# Side-chain substitutions in a minibinder against a CHAD domain-containing protein

The target was a CHAD domain-containing protein.

Target sequence: MSEMSAGTALRQLHQAQAGLKKARHALRMVRGNPDKAPSVLKIGWESLVQCHRLVGAIPLAAADDAVMTKQLAVQRYATALLVRLRRVARNDFTGTDDDDAGDDDES

Starting binder sequence: SKKKYARSKKEIYALLQKIQKEYVDDEDLSKEEIREIAYAKLEKQIKEENESEEDIKEELKKLEELRKKAKKNFDVNLDWMREFKKLEKEQ

Modelled complex:
């Protein structure tokens, strides 16, 4: 319990990851429904902005091994979703890149 | 003008990220180049700002520990900042 700032950091990283999973779900749904691209972009953008804010509020990994490990995982996950979101923003939702990229193994 | 205490590992990492942030817009520099620049600048700052050799040694030890343990975190953070900035421009 004396590690309150590390615990708070992990909670915020978990919150960021939860938002990213919401965005991932929305991105998967656009493959079958291109007309949903504007709403998927909004959800994705909001989730990435929230992730950026929550990670930015953490005191720079605090040199805590658990926080550093989770932050790395969250930032890598966010970067992968950002790439997918960028494709949707460029109207690449005709299915070509999504069909070739394979599925993320989280559902 | 010189510090009379050794900064924590947390404070040292914060200084590294502050330097990294200064280079986000330097598209000619790779994340690895920026990382090495940041280490070199902070090493120099540590030697210049600390009053005692003991504090210098302690801070340099913390910097080396971060170099080994936090390299991936540091590099990924730059990748993220650059990619997020590109997305903002595209919106």
């Amino acid at each position: 319990m004396s590690e309150m700032s590390a615990g708070t950091a992990l909670r915020q990283l978990h919150q960021a990851q939860a938002g990213l999973k919401k965005a991932r779900h929305a991105l998967r749904m656009v493959r079958g429904n291109p007309d949903k691209a504007p709403s998927v972009l909004k959800i994705g953008w909001e989730s990435l902005v929230q992730c950026h804010r929550l990670v930015g509020a953490i005191p720079l990994a605090a040199a805590d091994d658990a926080v550093m490990t989770k932050q790395l995982a969250v930032q890598r996950y966010a970067t992968a979703l950002l790439v997918r979101l960028r494709r949707v923003a460029r109207n690449d939702f005709t299915g070509t890149d999504d069909d070739d990229a394979g599925d993320d193994d989280e559902s | 003008s010189k510090k009379k205490y050794a900064r924590s590992k947390k404070e040292i990492y914060a200084l590294l990220q502050k330097i990294q942030k200064e280079y986000v817009d330097d598209e000619d520099l790779s994340k690895e180049e920026i990382r090495e620049i940041a280490y070199a600048k902070l090493e120099k700052q540590i030697k210049e700002e600390n009053e005692s050799e003991e504090d210098i040694k302690e801070e340099l030890k913390k910097l080396e520990e971060l170099r080994k343990k936090a390299k991936k975190n540091f590099d990924v953070n730059l990748d993220w900042m650059r990619e997020f900035k590109k997305l903002e421009k595209e919106q």

Nothing was measured at the bench, and every structure and outcome here is a computed prediction.

## Design 1: p.Val76Glu

Val76, on the binder's third helix, lay against target Leu72, Gln75 and Arg76. Following p.Val76Glu, the modelled complex showed impaired binding, and the starting sequence remained the best design so far. Glutamate kept only the Leu72 contact, and binder Glu83 lost a backbone hydrogen bond with target Arg86. Despite the nearby arginine, this site seemed to prefer compact nonpolar packing to a negative charge.

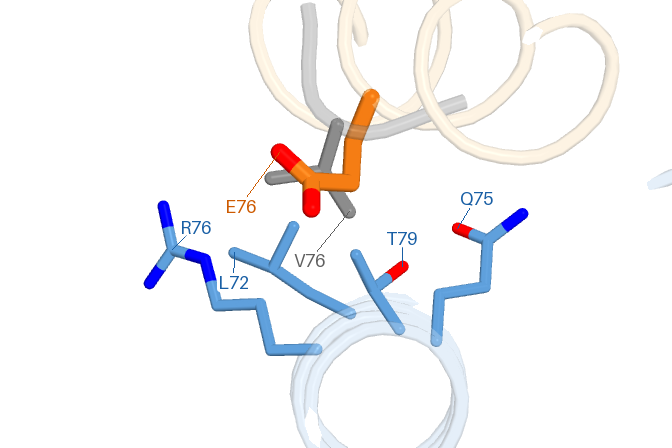
Binder p.Val76Glu, with the old side chain gray, the new one orange, and target Leu72, Gln75, Arg76 and Thr79 blue. Only one of the repeated predictions is pictured each time, with dashes for its possible hydrogen bonds; the discussion ignores those that don't recur across predictions.

## Design 2: p.Ala14Trp + p.Lys69His

Binder Ala14, on the first helix, had no consistent target contact, while Lys69 formed a salt bridge with target Asp65. Computed binding for p.Ala14Trp + p.Lys69His was far weaker, and both were dropped. The binder could no longer be placed reliably. Tryptophan's bulk or histidine's weaker charge could have been responsible, but the pair did not separate them.

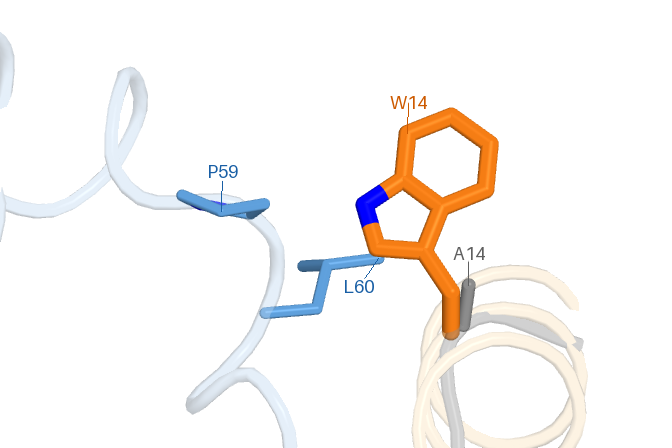
Binder p.Ala14Trp, overlaid on the earlier pose, with target Pro59 and Leu60.

## Design 3: p.Phe84Arg

Binder Phe84, late in the third helix, rested against target Trp45, Val49 and His52. Once p.Phe84Arg was in the sequence, predicted affinity was lower, so phenylalanine stayed. Arginine still touched Trp45 and hydrogen-bonded to His52, but lost Val49, while binder Trp80 lost contact with target Thr79. A flexible, charged chain was probably a poor replacement for a ring on this largely hydrophobic patch.

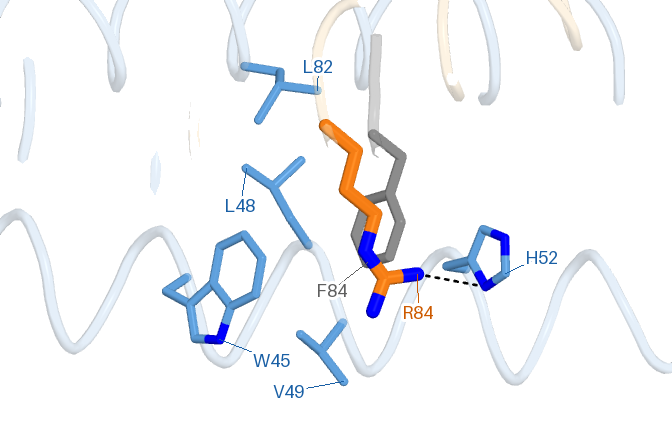
Binder p.Phe84Arg among target Trp45, Leu48, Val49, His52 and Leu82.

## Design 4: p.Ala70Thr

Ala70, on the binder's third helix, only grazed target Met68. For p.Ala70Thr, the model expected binding to hold roughly level, and the substitution was not carried forward. Threonine reached both Ala62 and Met68 of the target, but the extra packing apparently added little, perhaps because partly burying a hydroxyl has its own cost.

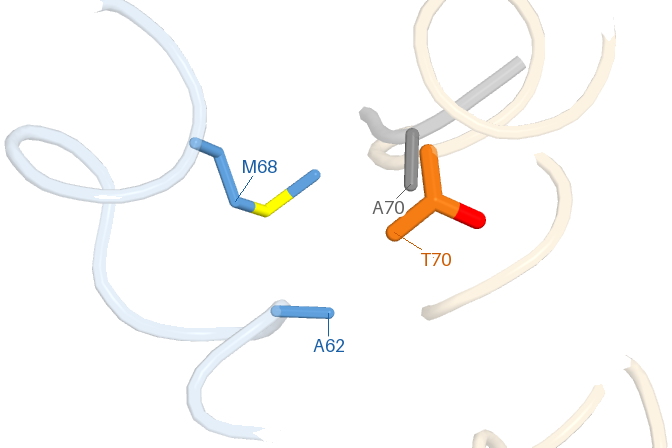
Binder p.Ala70Thr beside target Ala62 and Met68.

## Design 5: p.Gln17Leu + p.Trp80Asn

Binder Gln17, on the first helix, touched target Leu60. Trp80, on the third, spanned target Leu48, His52, Ala78, Thr79 and Leu82, with a hydrogen bond to His52. The prediction marked p.Gln17Leu + p.Trp80Asn as strongly affinity-enhancing, and this became the best design so far.

Leu17 made no lasting contact, and Asn80 simply hydrogen-bonded to target Thr79. Further along the helix, binder Phe84 gained target Leu82, binder Leu87 gained target Leu85, and binder Lys86 approached target Arg86, although Glu83 lost its backbone hydrogen bond to that arginine. Removing the large indole may have let the helix settle more closely, but neither substitution was tested alone, so the credit belonged to the pair.

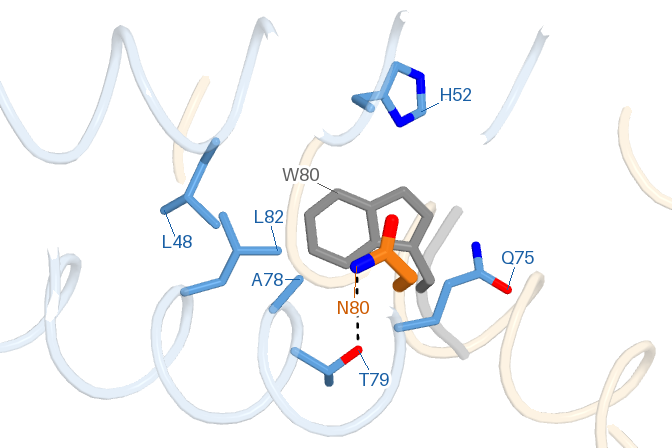
Binder p.Trp80Asn with target Leu48, His52, Gln75, Ala78, Thr79 and Leu82.

## Design 6: p.Glu88Thr

Glu88, near the binder's C terminus, leaned on target Trp45. Following p.Glu88Thr, the complex showed severely impaired binding in the prediction, and glutamate was retained. No dependable arrangement emerged. Threonine is shorter and β-branched, so it may have fallen short of the indole or frayed the end of the helix.

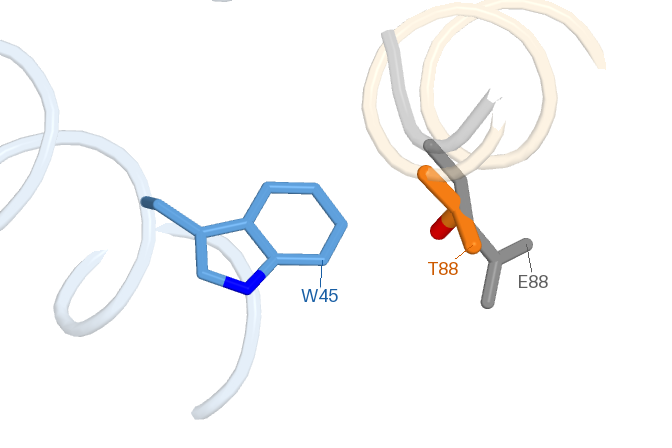
Binder p.Glu88Thr, overlaid on the earlier pose, with target Trp45.

## Design 7: p.Phe84Glu

Binder Phe84 now contacted target Trp45, Val49, His52 and Leu82. The calculation for p.Phe84Glu gave much weaker binding, and the substitution was discarded. The binder's placement became uncertain, plausibly because a carboxylate gave up the ring's broad surface and was costly to strip of water among nonpolar side chains.

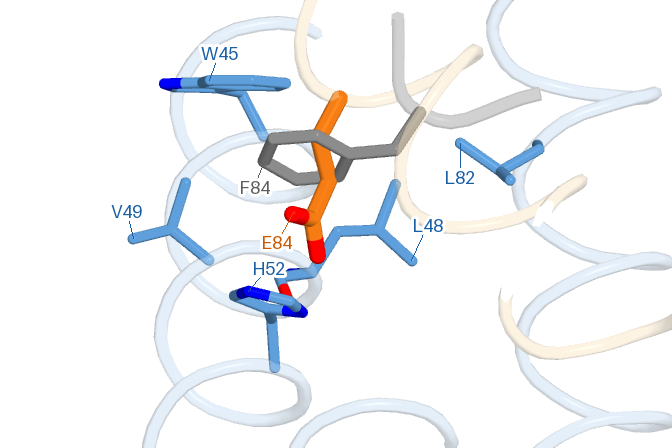
Binder p.Phe84Glu among target Trp45, Leu48, Val49, His52 and Leu82.

## Design 8: p.Lys86Tyr

Binder Lys86, on the third helix, lay against target Arg86, putting like charges close together. With p.Lys86Tyr in the sequence, expected affinity was far lower, so lysine stayed. Tyrosine still touched Arg86, but binder Phe84 lost target Leu82, and binder Leu87 lost target Leu85 and Arg86. Whatever was gained by removing the repulsion, it did not prevent the neighboring packing from loosening.

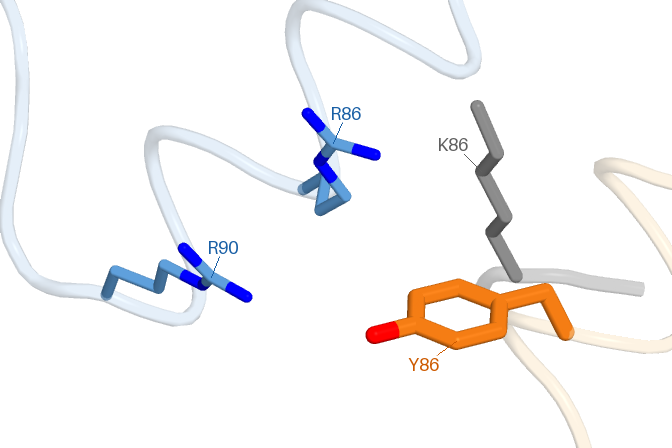
Binder p.Lys86Tyr near target Arg86 and Arg90.

## Design 9: p.Phe84Val

The ring of binder Phe84 bridged target Trp45, Val49, His52 and Leu82. For p.Phe84Val, the model expected binding to fall sharply, and the best design so far stood. The complex was too uncertain to assign contacts. Hydrophobicity alone seemed insufficient here, as valine lacks phenylalanine's reach and flat face.

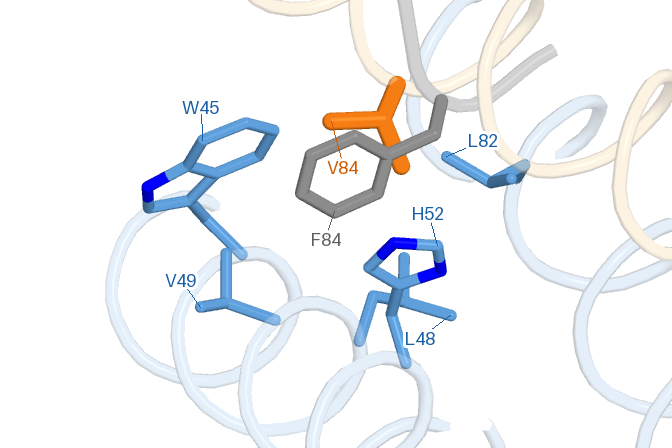
Binder p.Phe84Val among target Trp45, Leu48, Val49, His52 and Leu82.

## Design 10: p.Lys69Arg + p.Asp79Leu

On the binder's third helix, Lys69 paired with target Asp65, and Asp79 just brushed target Thr79. The combination p.Lys69Arg + p.Asp79Leu was predicted to be strongly affinity-reducing and was set aside. It yielded no trustworthy binding geometry. Arginine preserved the charge, so the trouble may have been its different shape or a leucine at a largely exposed position.

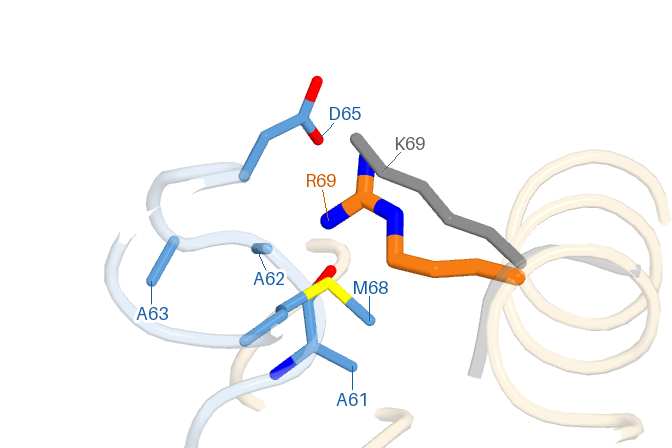
Binder p.Lys69Arg, overlaid on the earlier pose, with target Ala62, Asp65 and Met68.

## Design 11: p.Tyr13Lys

Binder Tyr13, on the first helix, made only glancing contact with target Leu60 at this stage. Following p.Tyr13Lys, modelled binding was greatly impaired, and tyrosine was kept. The binder found no well-defined position. So slight a contact did not explain the loss, though the ring might have supported the binder's own fold.

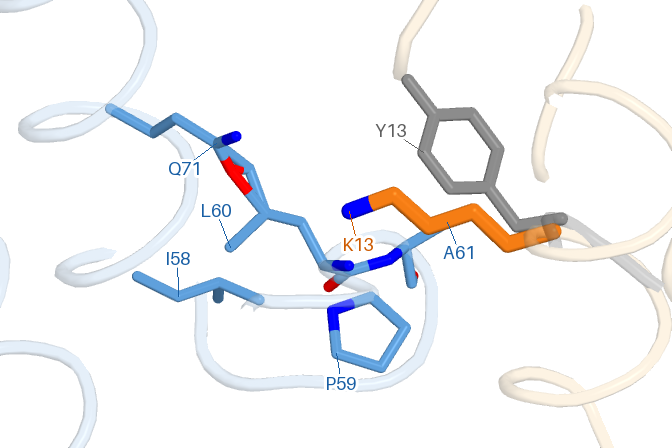
Binder p.Tyr13Lys, overlaid on the earlier pose, with target Pro59, Leu60 and Ala61.

## Design 12: p.Asn73Lys + p.Lys86Glu

Binder Asn73, midway along the third helix, touched target Met68 and hydrogen-bonded to its backbone, while Lys86 sat beside target Arg86. Computed for p.Asn73Lys + p.Lys86Glu, binding was far weaker, and neither was kept.

Glu86 formed a salt bridge with Arg86, but the binder shifted. Lys73 hydrogen-bonded to the backbone of target Ile58 and contacted Leu60, Ala63 and Met68, while binder Asn80 bonded to target His52. Binder Lys69 lost its bridge to target Asp65. The new polar contacts probably came at the price of a poorer overall fit.

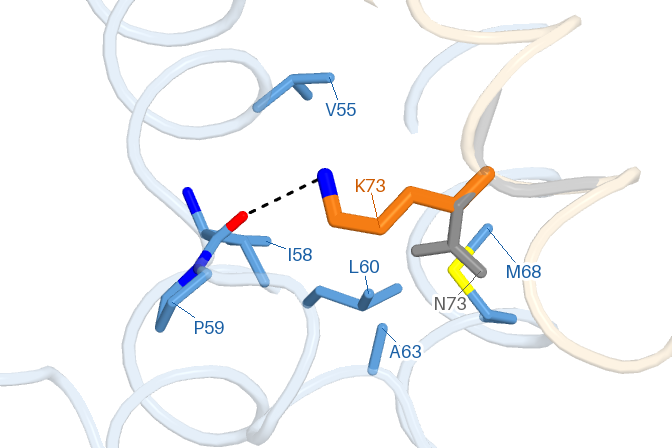
Binder p.Asn73Lys, with the old binder overlaid on the new pose, near target Ile58, Leu60, Ala63 and Met68.

## Design 13: p.Glu83Asp

Binder Glu83 stretched from the third helix across target Thr79, Leu82 and Val83 to form a salt bridge with Arg86. Once p.Glu83Asp was introduced, predicted affinity was much lower, so glutamate stayed. Aspartate retained only Leu82, and binder Val76, Phe84 and Leu87 each lost some packing. With the charge unchanged, the missing methylene was the likely cause, since it had supplied both surface and reach.

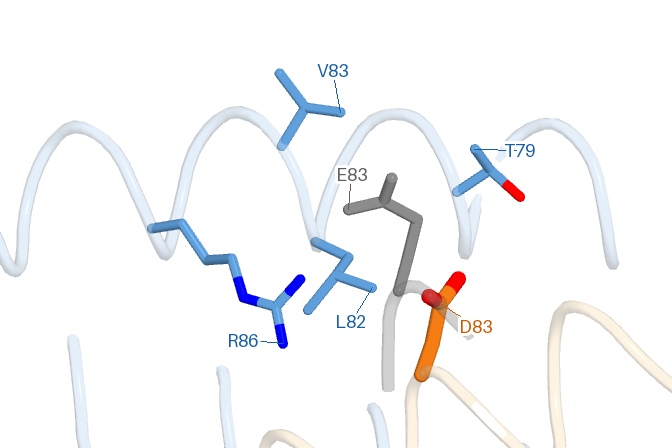
Binder p.Glu83Asp with target Thr79, Leu82, Val83 and Arg86.

## Design 14: p.Leu87Tyr

Binder Leu87, one turn beyond Phe84, contacted target Trp45, Leu82, Leu85 and Arg86. For p.Leu87Tyr, the model expected binding to rise, making this the best design so far. Tyrosine gave up Leu82 but kept the others. On the binder's first helix, Lys10 gained target Leu60 and a salt bridge to target Glu3, and Tyr13 gained target Ala62. An aromatic ring may suit a site flanked by tryptophan and arginine, and the distant gains suggested a small adjustment of the whole binder.

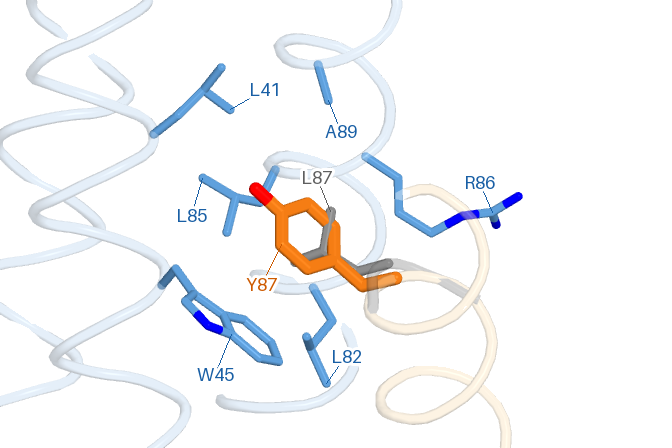
Binder p.Leu87Tyr among target Leu41, Trp45, Leu82, Leu85, Arg86 and Ala89.

## Design 15: p.Lys86Gln

Binder Lys86 still lay against the like-charged target Arg86. The model classed p.Lys86Gln as affinity-reducing, and it was not adopted. Glutamine kept the packing and removed the apparent repulsion, with no other contact changes. The contacts therefore did not explain the preference for lysine, which might have reflected helix stability or overall charge.

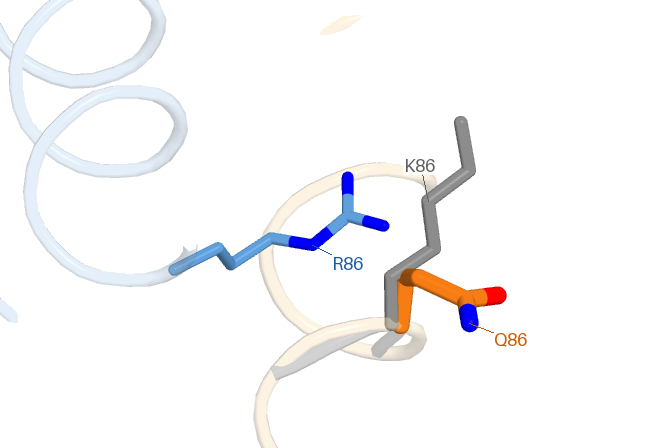
Binder p.Lys86Gln beside target Arg86.

## Design 16: p.Tyr13Phe + p.Phe84Tyr

Binder Tyr13 now rested on target Pro59 and Ala62, and Phe84 on target Trp45, Val49, His52 and Leu82. Following p.Tyr13Phe + p.Phe84Tyr, the predicted complex showed impaired binding, and both were dropped. Phe13 had no persistent contact. Tyr84 exchanged Val49 for target Leu48, hydrogen-bonding to its backbone, and binder Lys69 lost its bridge to target Asp65. Either the removed hydroxyl or the added one could have disturbed the fit.

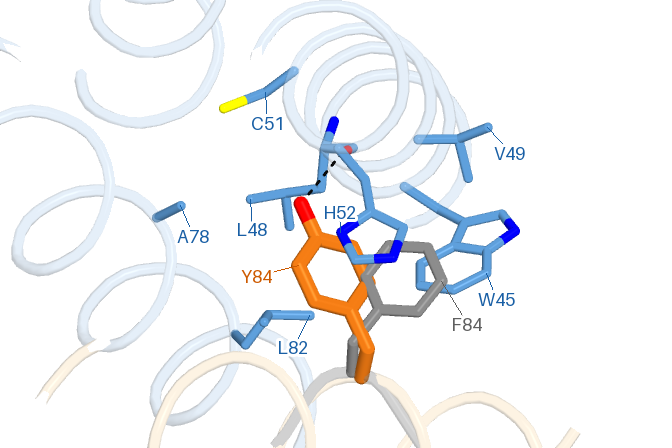
Binder p.Phe84Tyr with target Trp45, Leu48, Val49, His52 and Leu82.

## Design 17: p.Lys86Glu + p.Glu88Tyr

Binder Lys86 adjoined target Arg86, and binder Glu88 touched target Trp45. Computed binding for p.Lys86Glu + p.Glu88Tyr was far weaker, leaving the best design so far unchanged. Glu86 touched Arg86 without forming a salt bridge, Tyr88 made no stable contact, and binder Tyr13 moved from target Ala62 to Ala61. Other single substitutions at both positions had fared poorly, so either could have contributed.

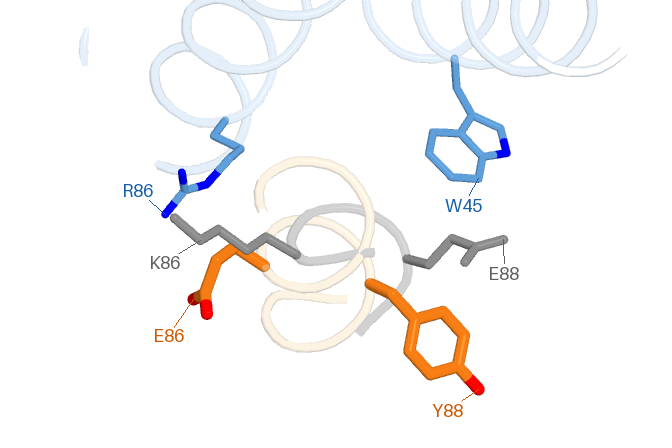
Binder p.Lys86Glu + p.Glu88Tyr with target Trp45 and Arg86.

## Design 18: p.Asp79Thr + p.Asn80Asp

Binder Asp79 skimmed target Thr79, to which binder Asn80 hydrogen-bonded. Once p.Asp79Thr + p.Asn80Asp was in place, modelled affinity was far lower, and the pair was discarded. No reliable complex remained to inspect. Aspartate at position 80 would have replaced a hydrogen-bond donor with a charge inside the interface, a plausible penalty, although the new threonine could also have weakened the helix.

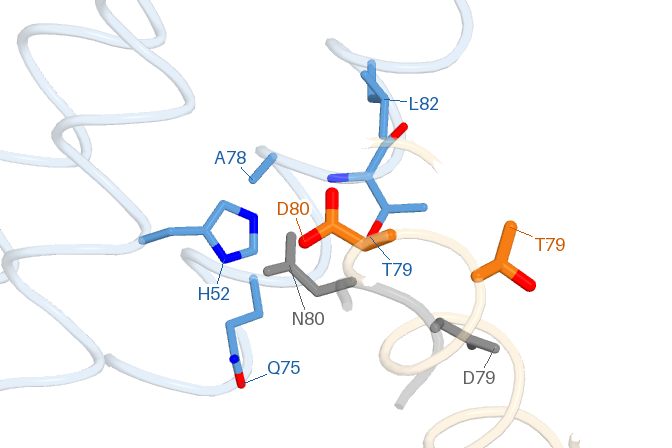
Binder p.Asp79Thr + p.Asn80Asp with target His52, Gln75, Ala78, Thr79 and Leu82.

## Design 19: p.Val76Glu

In the best design so far, binder Val76 still sat against target Leu72, Gln75 and Arg76. For p.Val76Glu in this background, the model expected binding to fall steeply, and valine was retained. The binder could not be positioned with any certainty. As before, a charged side chain probably suited this small packing site poorly.

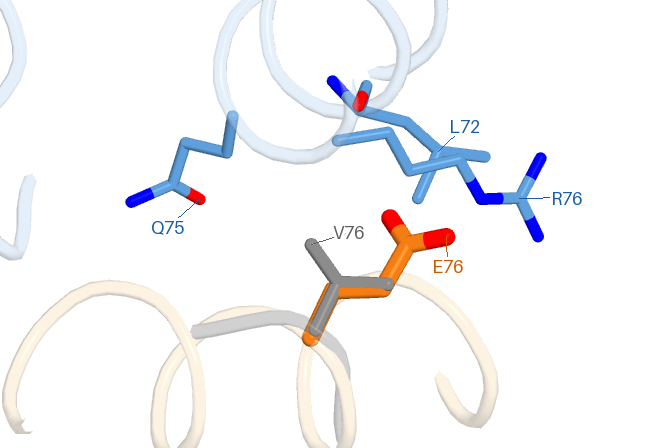
Binder p.Val76Glu, overlaid on the earlier pose, with target Leu72, Gln75 and Arg76.

## What this target wants from a binder

The overall best was design 14, carrying p.Gln17Leu + p.Trp80Asn + p.Leu87Tyr. It was predicted to bind far better than the start, with a confidently modelled interface.

Final binder sequence: SKKKYARSKKEIYALLLKIQKEYVDDEDLSKEEIREIAYAKLEKQIKEENESEEDIKEELKKLEELRKKAKKNFDVNLDNMREFKKYEKEQ

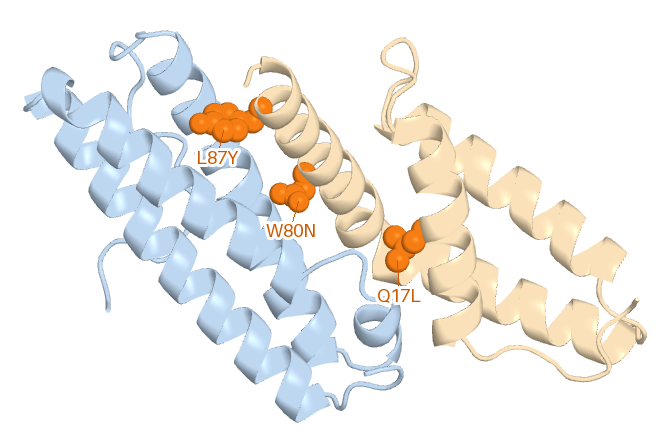
The whole final complex, with the target pale blue, the binder pale orange and side chains that differ from the start as orange spheres.

The predictions favored an interface carried by the binder's third helix, with aromatic Phe84 and Tyr87 covering the target's hydrophobic patch around Trp45, Leu82 and Leu85. They also favored compact, nonpolar Val76 and the full length of glutamate at binder positions 83, reaching target Arg86, and 88, against target Trp45. Small, neutral Asn80 was preferred to tryptophan, though only tested alongside Leu17.

Polar contacts lined the same helix in the preferred model, with binder Lys69, Asn73, Asn77 and Glu90 engaging target Asp65, the Met68 backbone, Gln75 and Arg86, respectively. From the first helix, binder Lys10 and Tyr13 added support around target Pro59.

The predictions argued against charge at binder positions 13, 76 and 84, and against shorter side chains at 83, 84 and 88. They also favored keeping binder Lys86, however awkward it looked beside target Arg86, since every design that replaced it was predicted to bind more weakly.